# Side-chain replacements in a minibinder against ribose 5-phosphate isomerase B

The surface this binder covered on ribose 5-phosphate isomerase B from Ignavibacteriota was made mostly of helices and loops, with hydrophobic side chains lying among many charged ones. The binder was a helical miniprotein of 64 residues. All structures and binding outcomes here came from computation, not experiment.

Target sequence: MDRIKSSKIQIVKKKKDENEKEDILPDNNRIAIGGDHTGYEIKEVLKKFLKDKNFDVIDVGTNSKESCDYPDFAIAVAKKVAIKEARFGILIDATGIPSAITANKFPGIRAATCYNEFSAKSAREHNNANIIVLGAKTLGEETIKSILDTWLKTGFAGERHQKRLNKISDVEKYFMKF

Starting binder: MDMTLEEKKAEIISLYENGKISEDSFYQLMFFIKNARPNGILFLPEDEQQEAFERMVAVAKRNQ

Predicted starting complex, target first:
Amino acid sequence: MDRIKSSKIQIVKKKKDENEKEDILPDNNRIAIGGDHTGYEIKEVLKKFLKDKNFDVIDVGTNSKESCDYPDFAIAVAKKVAIKEARFGILIDATGIPSAITANKFPGIRAATCYNEFSAKSAREHNNANIIVLGAKTLGEETIKSILDTWLKTGFAGERHQKRLNKISDVEKYFMKF
Amino acid sequence: MDMTLEEKKAEIISLYENGKISEDSFYQLMFFIKNARPNGILFLPEDEQQEAFERMVAVAKRNQ
């Protein structure tokens, strides 16, 4: 596979005299959260849960129990993660399935539906997932909190798992060349 | 202060060739600058595009 190679010269458009302080980077405590109407109540519970743990929460909606379309919130969360405004994303819909499908259309997004602590740990440790997706009608509130706590505490293992993720990245890169 | 698309491409290429960002970050940044305009898949207001680019570059360099 042909890798992009060009000049070794670093092109810097920013002048050093204007940048005396370190770049402000998205820190690891910023989380984007969203969900459709079926996930609204759980989303509000999780916002408090996360704020109690000192996370900075970006709520993309929904803002009520009125019927709405899950893709709107999945797109908004995926966008926040893709542009590094948020470190992680959380999506809640009825089953946890359709929001994951939607978010996974974005290159660099690894959205994983998690329904227990084992799947949450595996999604992080083996798959480097950056968005967790939860089903409001398939999981109880305390179970969701436990799943999310496990997710937030689990790091990526790398090694052979990175080789497998590189194959997913190759698929993404192939379609970005259009 | 805002960079043109070509200036952003040149910066991304330079960062990758100098080992400052990973190959995955290279492709994600290229995807972003192609699609971050108002009618692109990553709809982003024009006045937010430069800051988002700079933030993404900074994170990519940290994650190298």

At the start, the binder's second helix lay against target Pro107, Gly108, Lys173 and Met176. The following loop reached target Lys79, Ile83 and Phe106, and the third helix covered target Leu25, Pro26 and Ile83 to Glu85. Each candidate was built from, and compared with, the best design so far, called the template.

## Candidate 1

Here was the call for Asp24 to Gln, Phe43 to Ile and Leu44 to Met: predicted binding was down. Binder Asp24 had made a hydrogen bond to target Ser169 and a salt bridge to target Lys173. In the binder loop, the Phe43 backbone had bonded to target Lys79, and Leu44 had touched target Ile83.

The candidate could not be placed reliably. Losing the salt bridge was one plausible cause, but the replacements were not tested separately. The starting design remained the template.

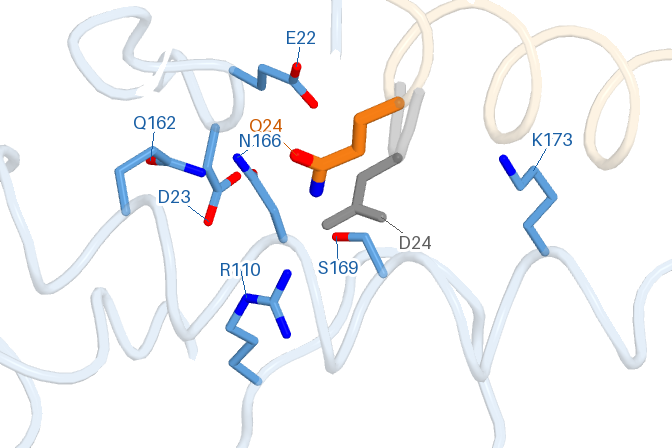
Asp24 to Gln, with the old side chain in gray, the new one in orange, and target residues including Ser169 and Lys173 in blue. Dashes in these pictures mark polar contacts in a single prediction; the text goes by what most predictions agree on, which may be fewer bonds.

## Candidate 2

In this model, Leu44 to Glu appeared to leave the binder no better or worse at binding the target. Glutamate still rested on target Ile83, presumably through its methylene groups, while the pose shifted and binder Asn63 met target Ile24. This loop position seemed not to require leucine, but the replacement was not kept.

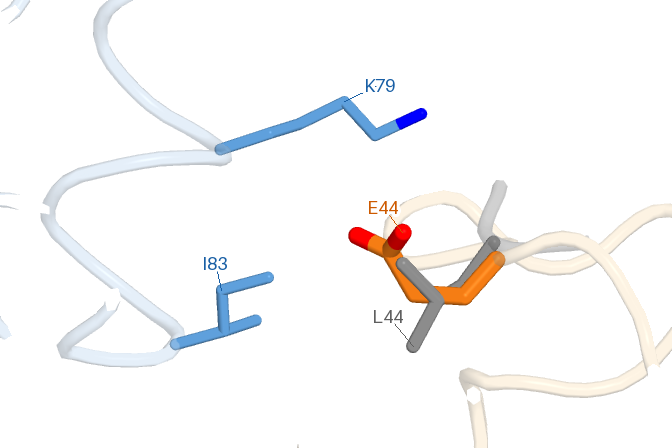
Leu44 to Glu beside target Lys79 and Ile83, with the old binder superimposed on the new pose.

## Candidate 3

In silico, Glu7 to Gln with Leu42 to Lys was expected to lower affinity. Binder Glu7, in the first helix, had no lasting contact, whereas Leu42 had sat against target Lys79 and Phe106. No dependable pose emerged, and the pair was dropped. Trading a hydrophobic contact for a positive charge beside a target lysine seemed the likelier problem.

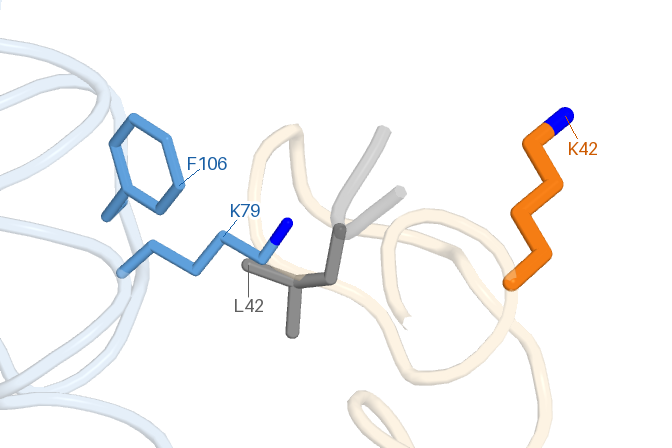
Leu42 to Lys, overlaid on the template's pose, with target Lys79 and Phe106.

## Candidate 4

The call for Gln28 to Tyr was that predicted binding went up. On the second helix, glutamine had touched only target Gly108. Tyrosine kept that contact, added packing against target Pro107 and Met176, and hydrogen-bonded to the backbone of target Ala82 and Pro107. A ring with a polar tip probably suited this mix of nonpolar surface and exposed backbone.

As the pose shifted, binder Val59 reached target Ile24, and binder Arg62 bonded to the backbone of target Leu25. Binder Asp24 lost its bond to target Ser169 and approached the like charge of target Asp170. This candidate became the template.

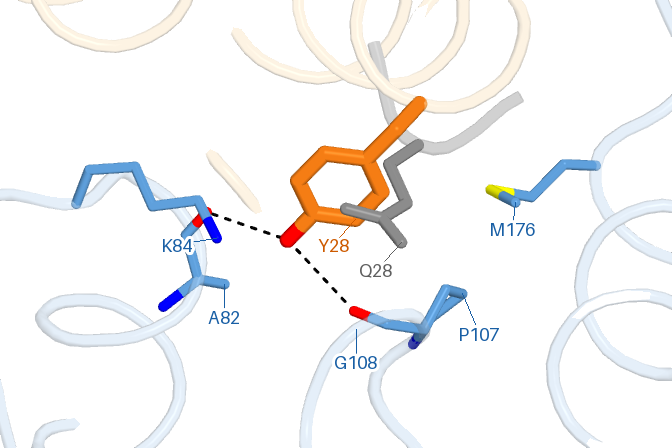
Gln28 to Tyr among target Ala82, Pro107, Gly108 and Met176.

## Candidate 5

As modelled, Phe31 to Tyr appeared to make the binder better at binding the target. Both rings lay against target Pro107 and Met176 from the second helix, so the contacts did not explain why the added hydroxyl helped. Tyr31 was carried forward.

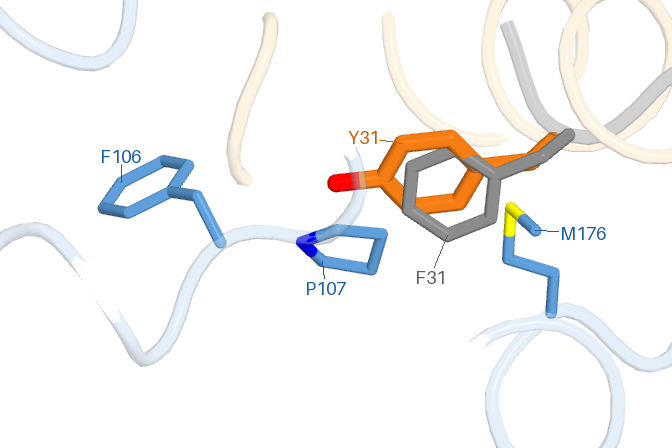
Phe31 to Tyr with target Phe106, Pro107 and Met176.

## Candidate 6

In silico, Tyr27 to Glu was expected to lower affinity sharply. In the template, this second-helix ring had leaned on target Ile4 and Lys173. Glutamate might in principle pair with that lysine, yet no convincing complex formed, which suggested that the ring's broad packing surface mattered more than a complementary charge. Tyr27 stayed.

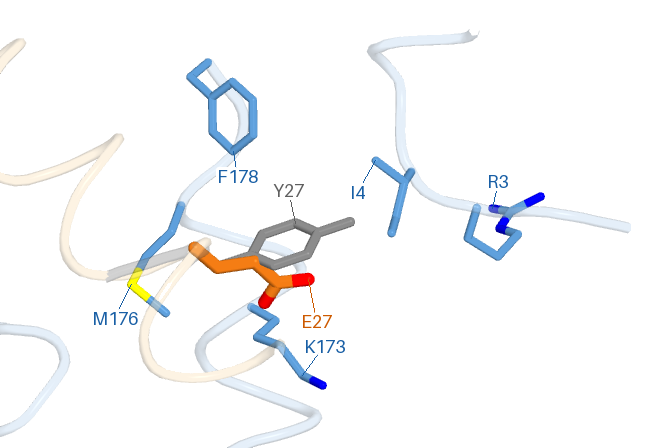
Tyr27 to Glu, overlaid on the template's pose, near target Ile4, Lys173, Met176 and Phe178.

## Candidate 7

For Glu23 to Ser, Phe43 to Tyr and Pro45 to Lys, the call was that predicted binding rose. At binder position 23, a salt bridge to target Lys173 became a hydrogen bond. Binder Tyr43 kept the backbone bond to target Lys79, and position 45 made no persistent contact before or after.

The pose moved, restoring the bond from binder Asp24 to target Ser169 and bringing binder Tyr27 onto target Met176. Binder Tyr28 exchanged its bonds to the target backbone for one to target Glu172, while binder Leu42 lost a contact with target Ile83. No single replacement could be credited, and all three entered the template.

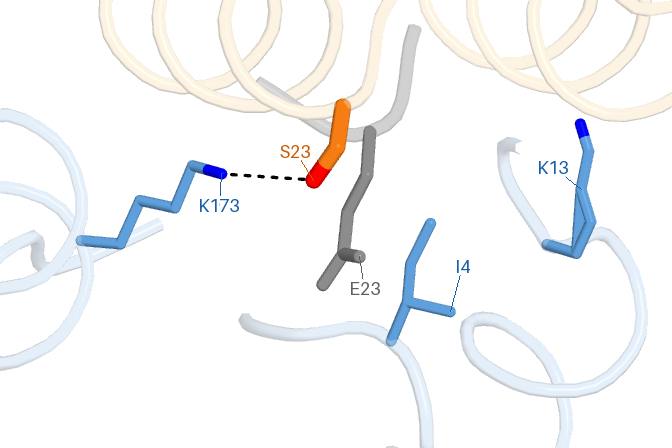
Glu23 to Ser with target Ile4, Lys13 and Lys173.

## Candidate 8

In this model, Lys34 to Gln appeared to leave the binder far worse at binding the target. The lysine, on the second helix, had lain against Phe178, the target's last residue. The candidate had no trustworthy pose, and that lone contact did not readily explain so large a drop. The template was unchanged.

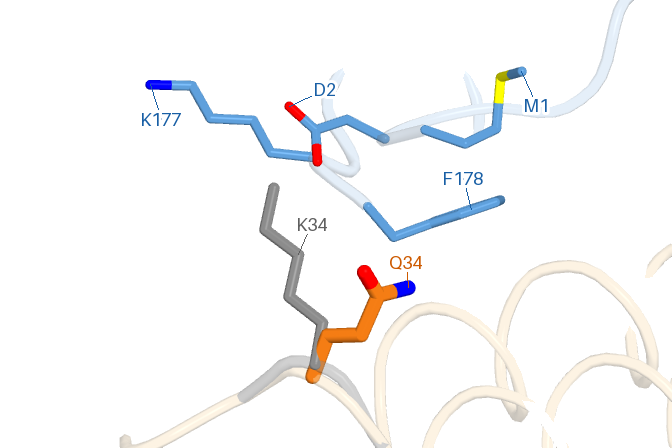
Lys34 to Gln, overlaid on the template's pose, near target Lys177 and Phe178.

## Candidate 9

By computation, Tyr31 to Val was expected to lower affinity greatly. Valine still touched target Met176 but no longer reached target Pro107. A short, branched side chain apparently could not span the patch as a ring did, and valine is also a modest helix former. Tyr31 was retained.

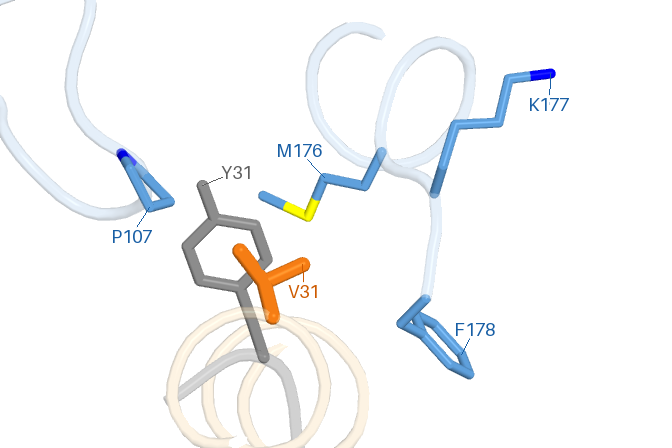
Tyr31 to Val with target Pro107, Met176 and Phe178.

## Candidate 10

Here was the call for Ile12 to Ala, Lys34 to Gln and Leu42 to Phe: predicted binding was up. Binder position 12 stayed off the interface, and Gln34 touched target Phe178 as lysine had. Binder Phe42 kept leucine's contacts with target Lys79 and Phe106 and extended to target Ala82 and Ile83, while binder Leu44 let go of that isoleucine.

Fuller hydrophobic packing by the ring was an attractive explanation, though unproven. All three replacements were carried forward, including the Gln34 that had fared so badly alone, so its effect seemed to depend on context.

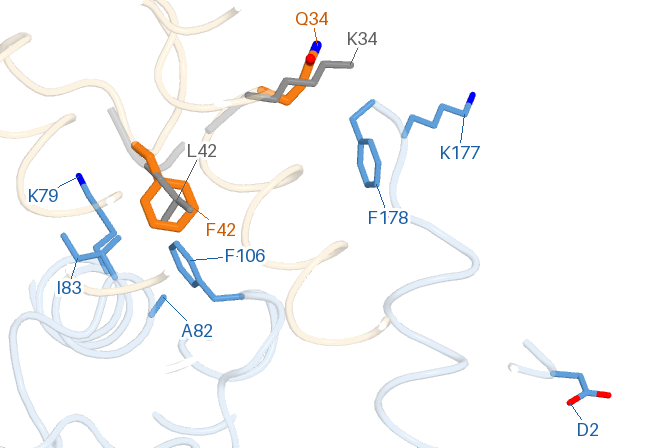
Leu42 to Phe and Lys34 to Gln, with target Lys79, Ala82, Ile83, Phe106 and Phe178.

## Candidate 11

As modelled, Tyr27 to Ala with Met30 to Glu appeared to make binding much weaker. Binder Tyr27 had covered target Lys173, Met176 and Phe178, and binder Met30 had shared that phenylalanine. The candidate found no reliable placement and was discarded. Stripping nonpolar surface from the second helix was the probable cause, consistent with candidate 6.

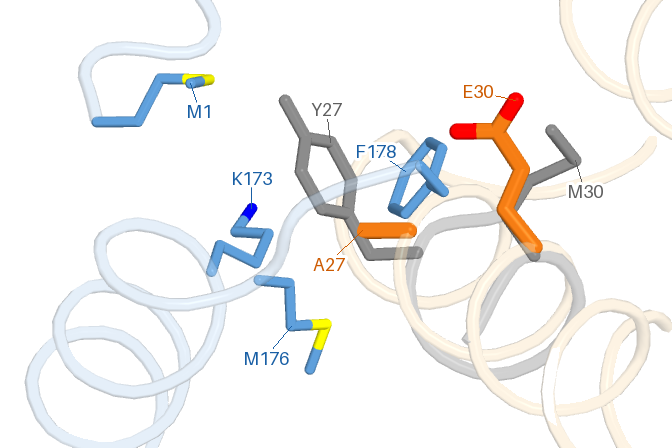
Tyr27 to Ala and Met30 to Glu, overlaid on the template's pose, with target Lys173, Met176 and Phe178.

## Candidate 12

In silico, Tyr16 to Gln, Arg62 to Ser and Asn63 to Thr were expected to lower affinity. Binder position 16 had no regular partner either way. On the third helix, serine lost arginine's salt bridge to target Asp23 and its bond to the backbone of target Leu25. Binder Asn63 had packed against target Glu22 and Asp23 and bonded to the latter's backbone, whereas threonine only grazed that loop.

Elsewhere, target Phe178 gained binder Tyr31 but lost binder Phe26 and Gln34. The new side chains at the helix end probably lacked the reach to hold the target loop, and the template stood.

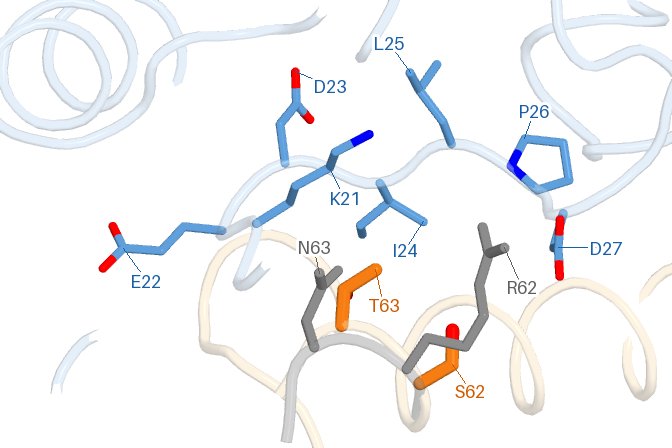
Asn63 to Thr and Arg62 to Ser beside target Lys21 through Asp27.

## Candidate 13

The call for Met30 to Arg, Arg55 to Met and Arg62 to Lys was that predicted binding fell steeply. Binder position 30 lost target Phe178, as did binder Phe26 and Gln34 in the shifted pose. Binder Met55 still lay against target Lys84 and Glu85 but lacked arginine's bonds to the backbone of target Ile83 and Lys84. Binder Lys62 merely brushed target Ile24 and Asp27.

Two like-charge pairings disappeared, binder Arg55 with target Arg30 and binder Asp24 with target Asp170, but that apparently could not offset the losses. Nothing was kept.

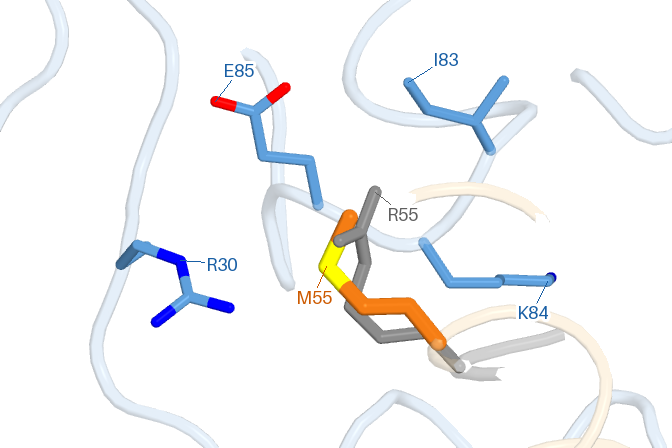
Arg55 to Met with target Arg30, Ile83, Lys84 and Glu85.

## Candidate 14

In this model, Asp24 to Pro, Ala52 to Leu and Asn63 to Gln appeared to leave binding far poorer. Binder Asp24 had engaged target Ser169 and Lys173, binder Ala52 had touched target Ile83, and binder Asn63 had held target Glu22 and Asp23.

With no credible pose, the cause remained open. Proline removed the salt bridge and may have distorted the second helix, while leucine may have crowded a tight spot. The candidate was set aside.

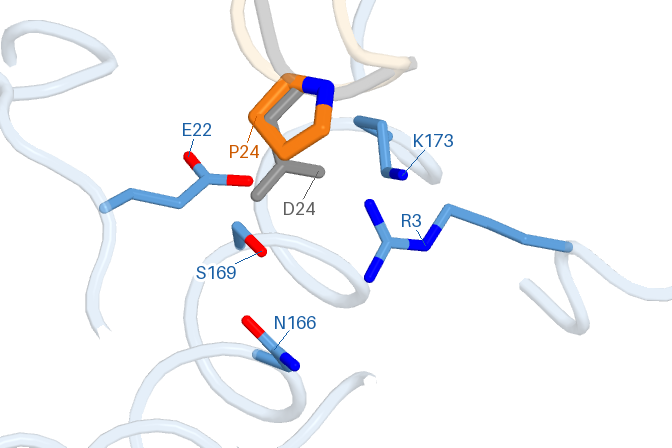
Asp24 to Pro, overlaid on the template's pose, near target Glu22, Ser169 and Lys173.

## Candidate 15

By computation, Tyr28 to Thr, Tyr31 to Leu and Met56 to Lys were expected to cut affinity severely. Both binder tyrosines had covered target Pro107 and Met176, with Tyr28 also bonding to target Glu172. Binder Met56 had rested on target Ile83 and Lys84.

The binding mode became uncertain, and the template was retained. Losing both rings, or putting a positive charge beside target Lys84, could have been responsible.

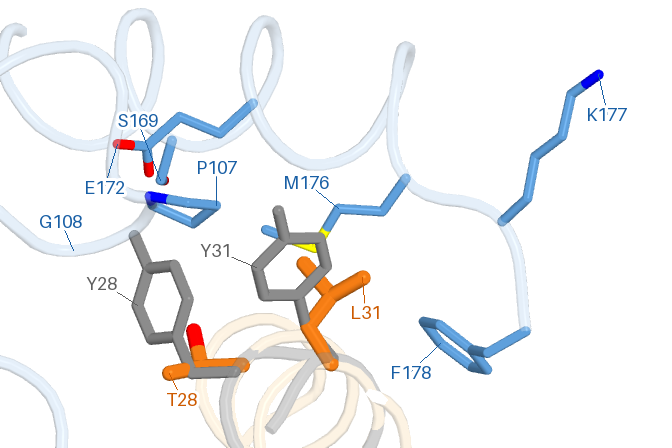
Tyr28 to Thr and Tyr31 to Leu, overlaid on the template's pose, with target Pro107, Gly108, Glu172 and Met176.

## Candidate 16

For Gln34 to Lys, Val59 to Ile and Arg62 to Lys, the call was that predicted binding went down. Binder Lys34 still met target Phe178, and binder Ile59 kept target Pro26 and Lys84 but lost Ile24. In the altered pose, binder Asn63 picked up that target isoleucine, and binder Phe26 left target Phe178.

Lysine at binder position 62 again failed to reproduce arginine's bonds to target Asp23 and Leu25, suggesting that charge alone could not substitute for the forked guanidinium group. These replacements were not adopted.

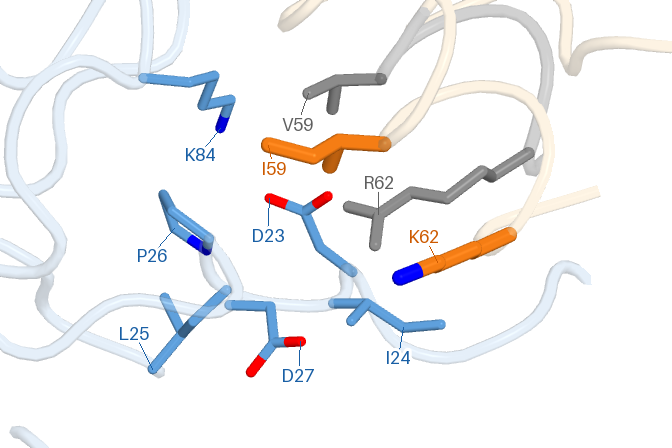
Val59 to Ile and Arg62 to Lys with target Asp23 through Asp27 and Lys84.

## Candidate 17

As modelled, Asp2 to Ile with Ala36 to Ser appeared to make the binder better at binding the target. Neither position, one near the N-terminus and one in the second helix, made a sustained contact before or after. Target Phe178 gained binder Tyr31 and lost binder Phe26, but the contacts offered no clear explanation. Both replacements were kept.

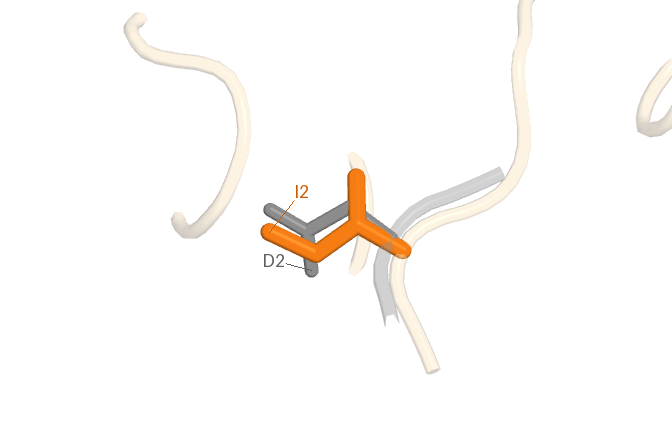
Asp2 to Ile, with no target residue near enough to be drawn.

## What this target wanted

Candidate 17 was the best design overall, with a confidently modelled interface and far better predicted binding than the start. It carried Ile2, Ala12, Ser23, Tyr28, Tyr31, Gln34, Ser36, Phe42, Tyr43 and Lys45.

Final binder: MIMTLEEKKAEAISLYENGKISSDSFYYLMYFIQNSRPNGIFYLKEDEQQEAFERMVAVAKRNQ

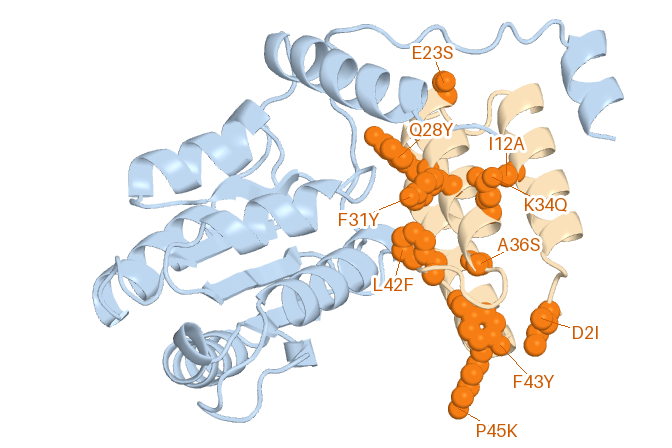
The final complex, with the target in pale blue, the binder in pale orange, and side chains that differ from the start as orange spheres.

The predictions favored an aromatic face on the second helix, with binder Tyr27, Tyr28 and Tyr31 spread over target Pro107, Lys173, Met176 and Phe178. Tyr28 and Tyr31 were the only gains isolated by single replacements. On less direct evidence, they also favored hydrophobic packing around target Ile83 and Phe106, supplied by binder Phe42 and Met56, and a nonpolar Met30 against target Phe178.

Around that core, the favored designs kept specific polar contacts: binder Asp24 with target Ser169 and Lys173, binder Arg55 with the backbone of target Ile83 and Lys84, and binder Arg62 and Asn63 with the target loop around Asp23.

The predictions argued most clearly against removing the rings at binder positions 27 and 31. Charges at 30, 42 or 56, proline at 24, and the loss of either arginine also looked worth avoiding, although each was tested only alongside other replacements.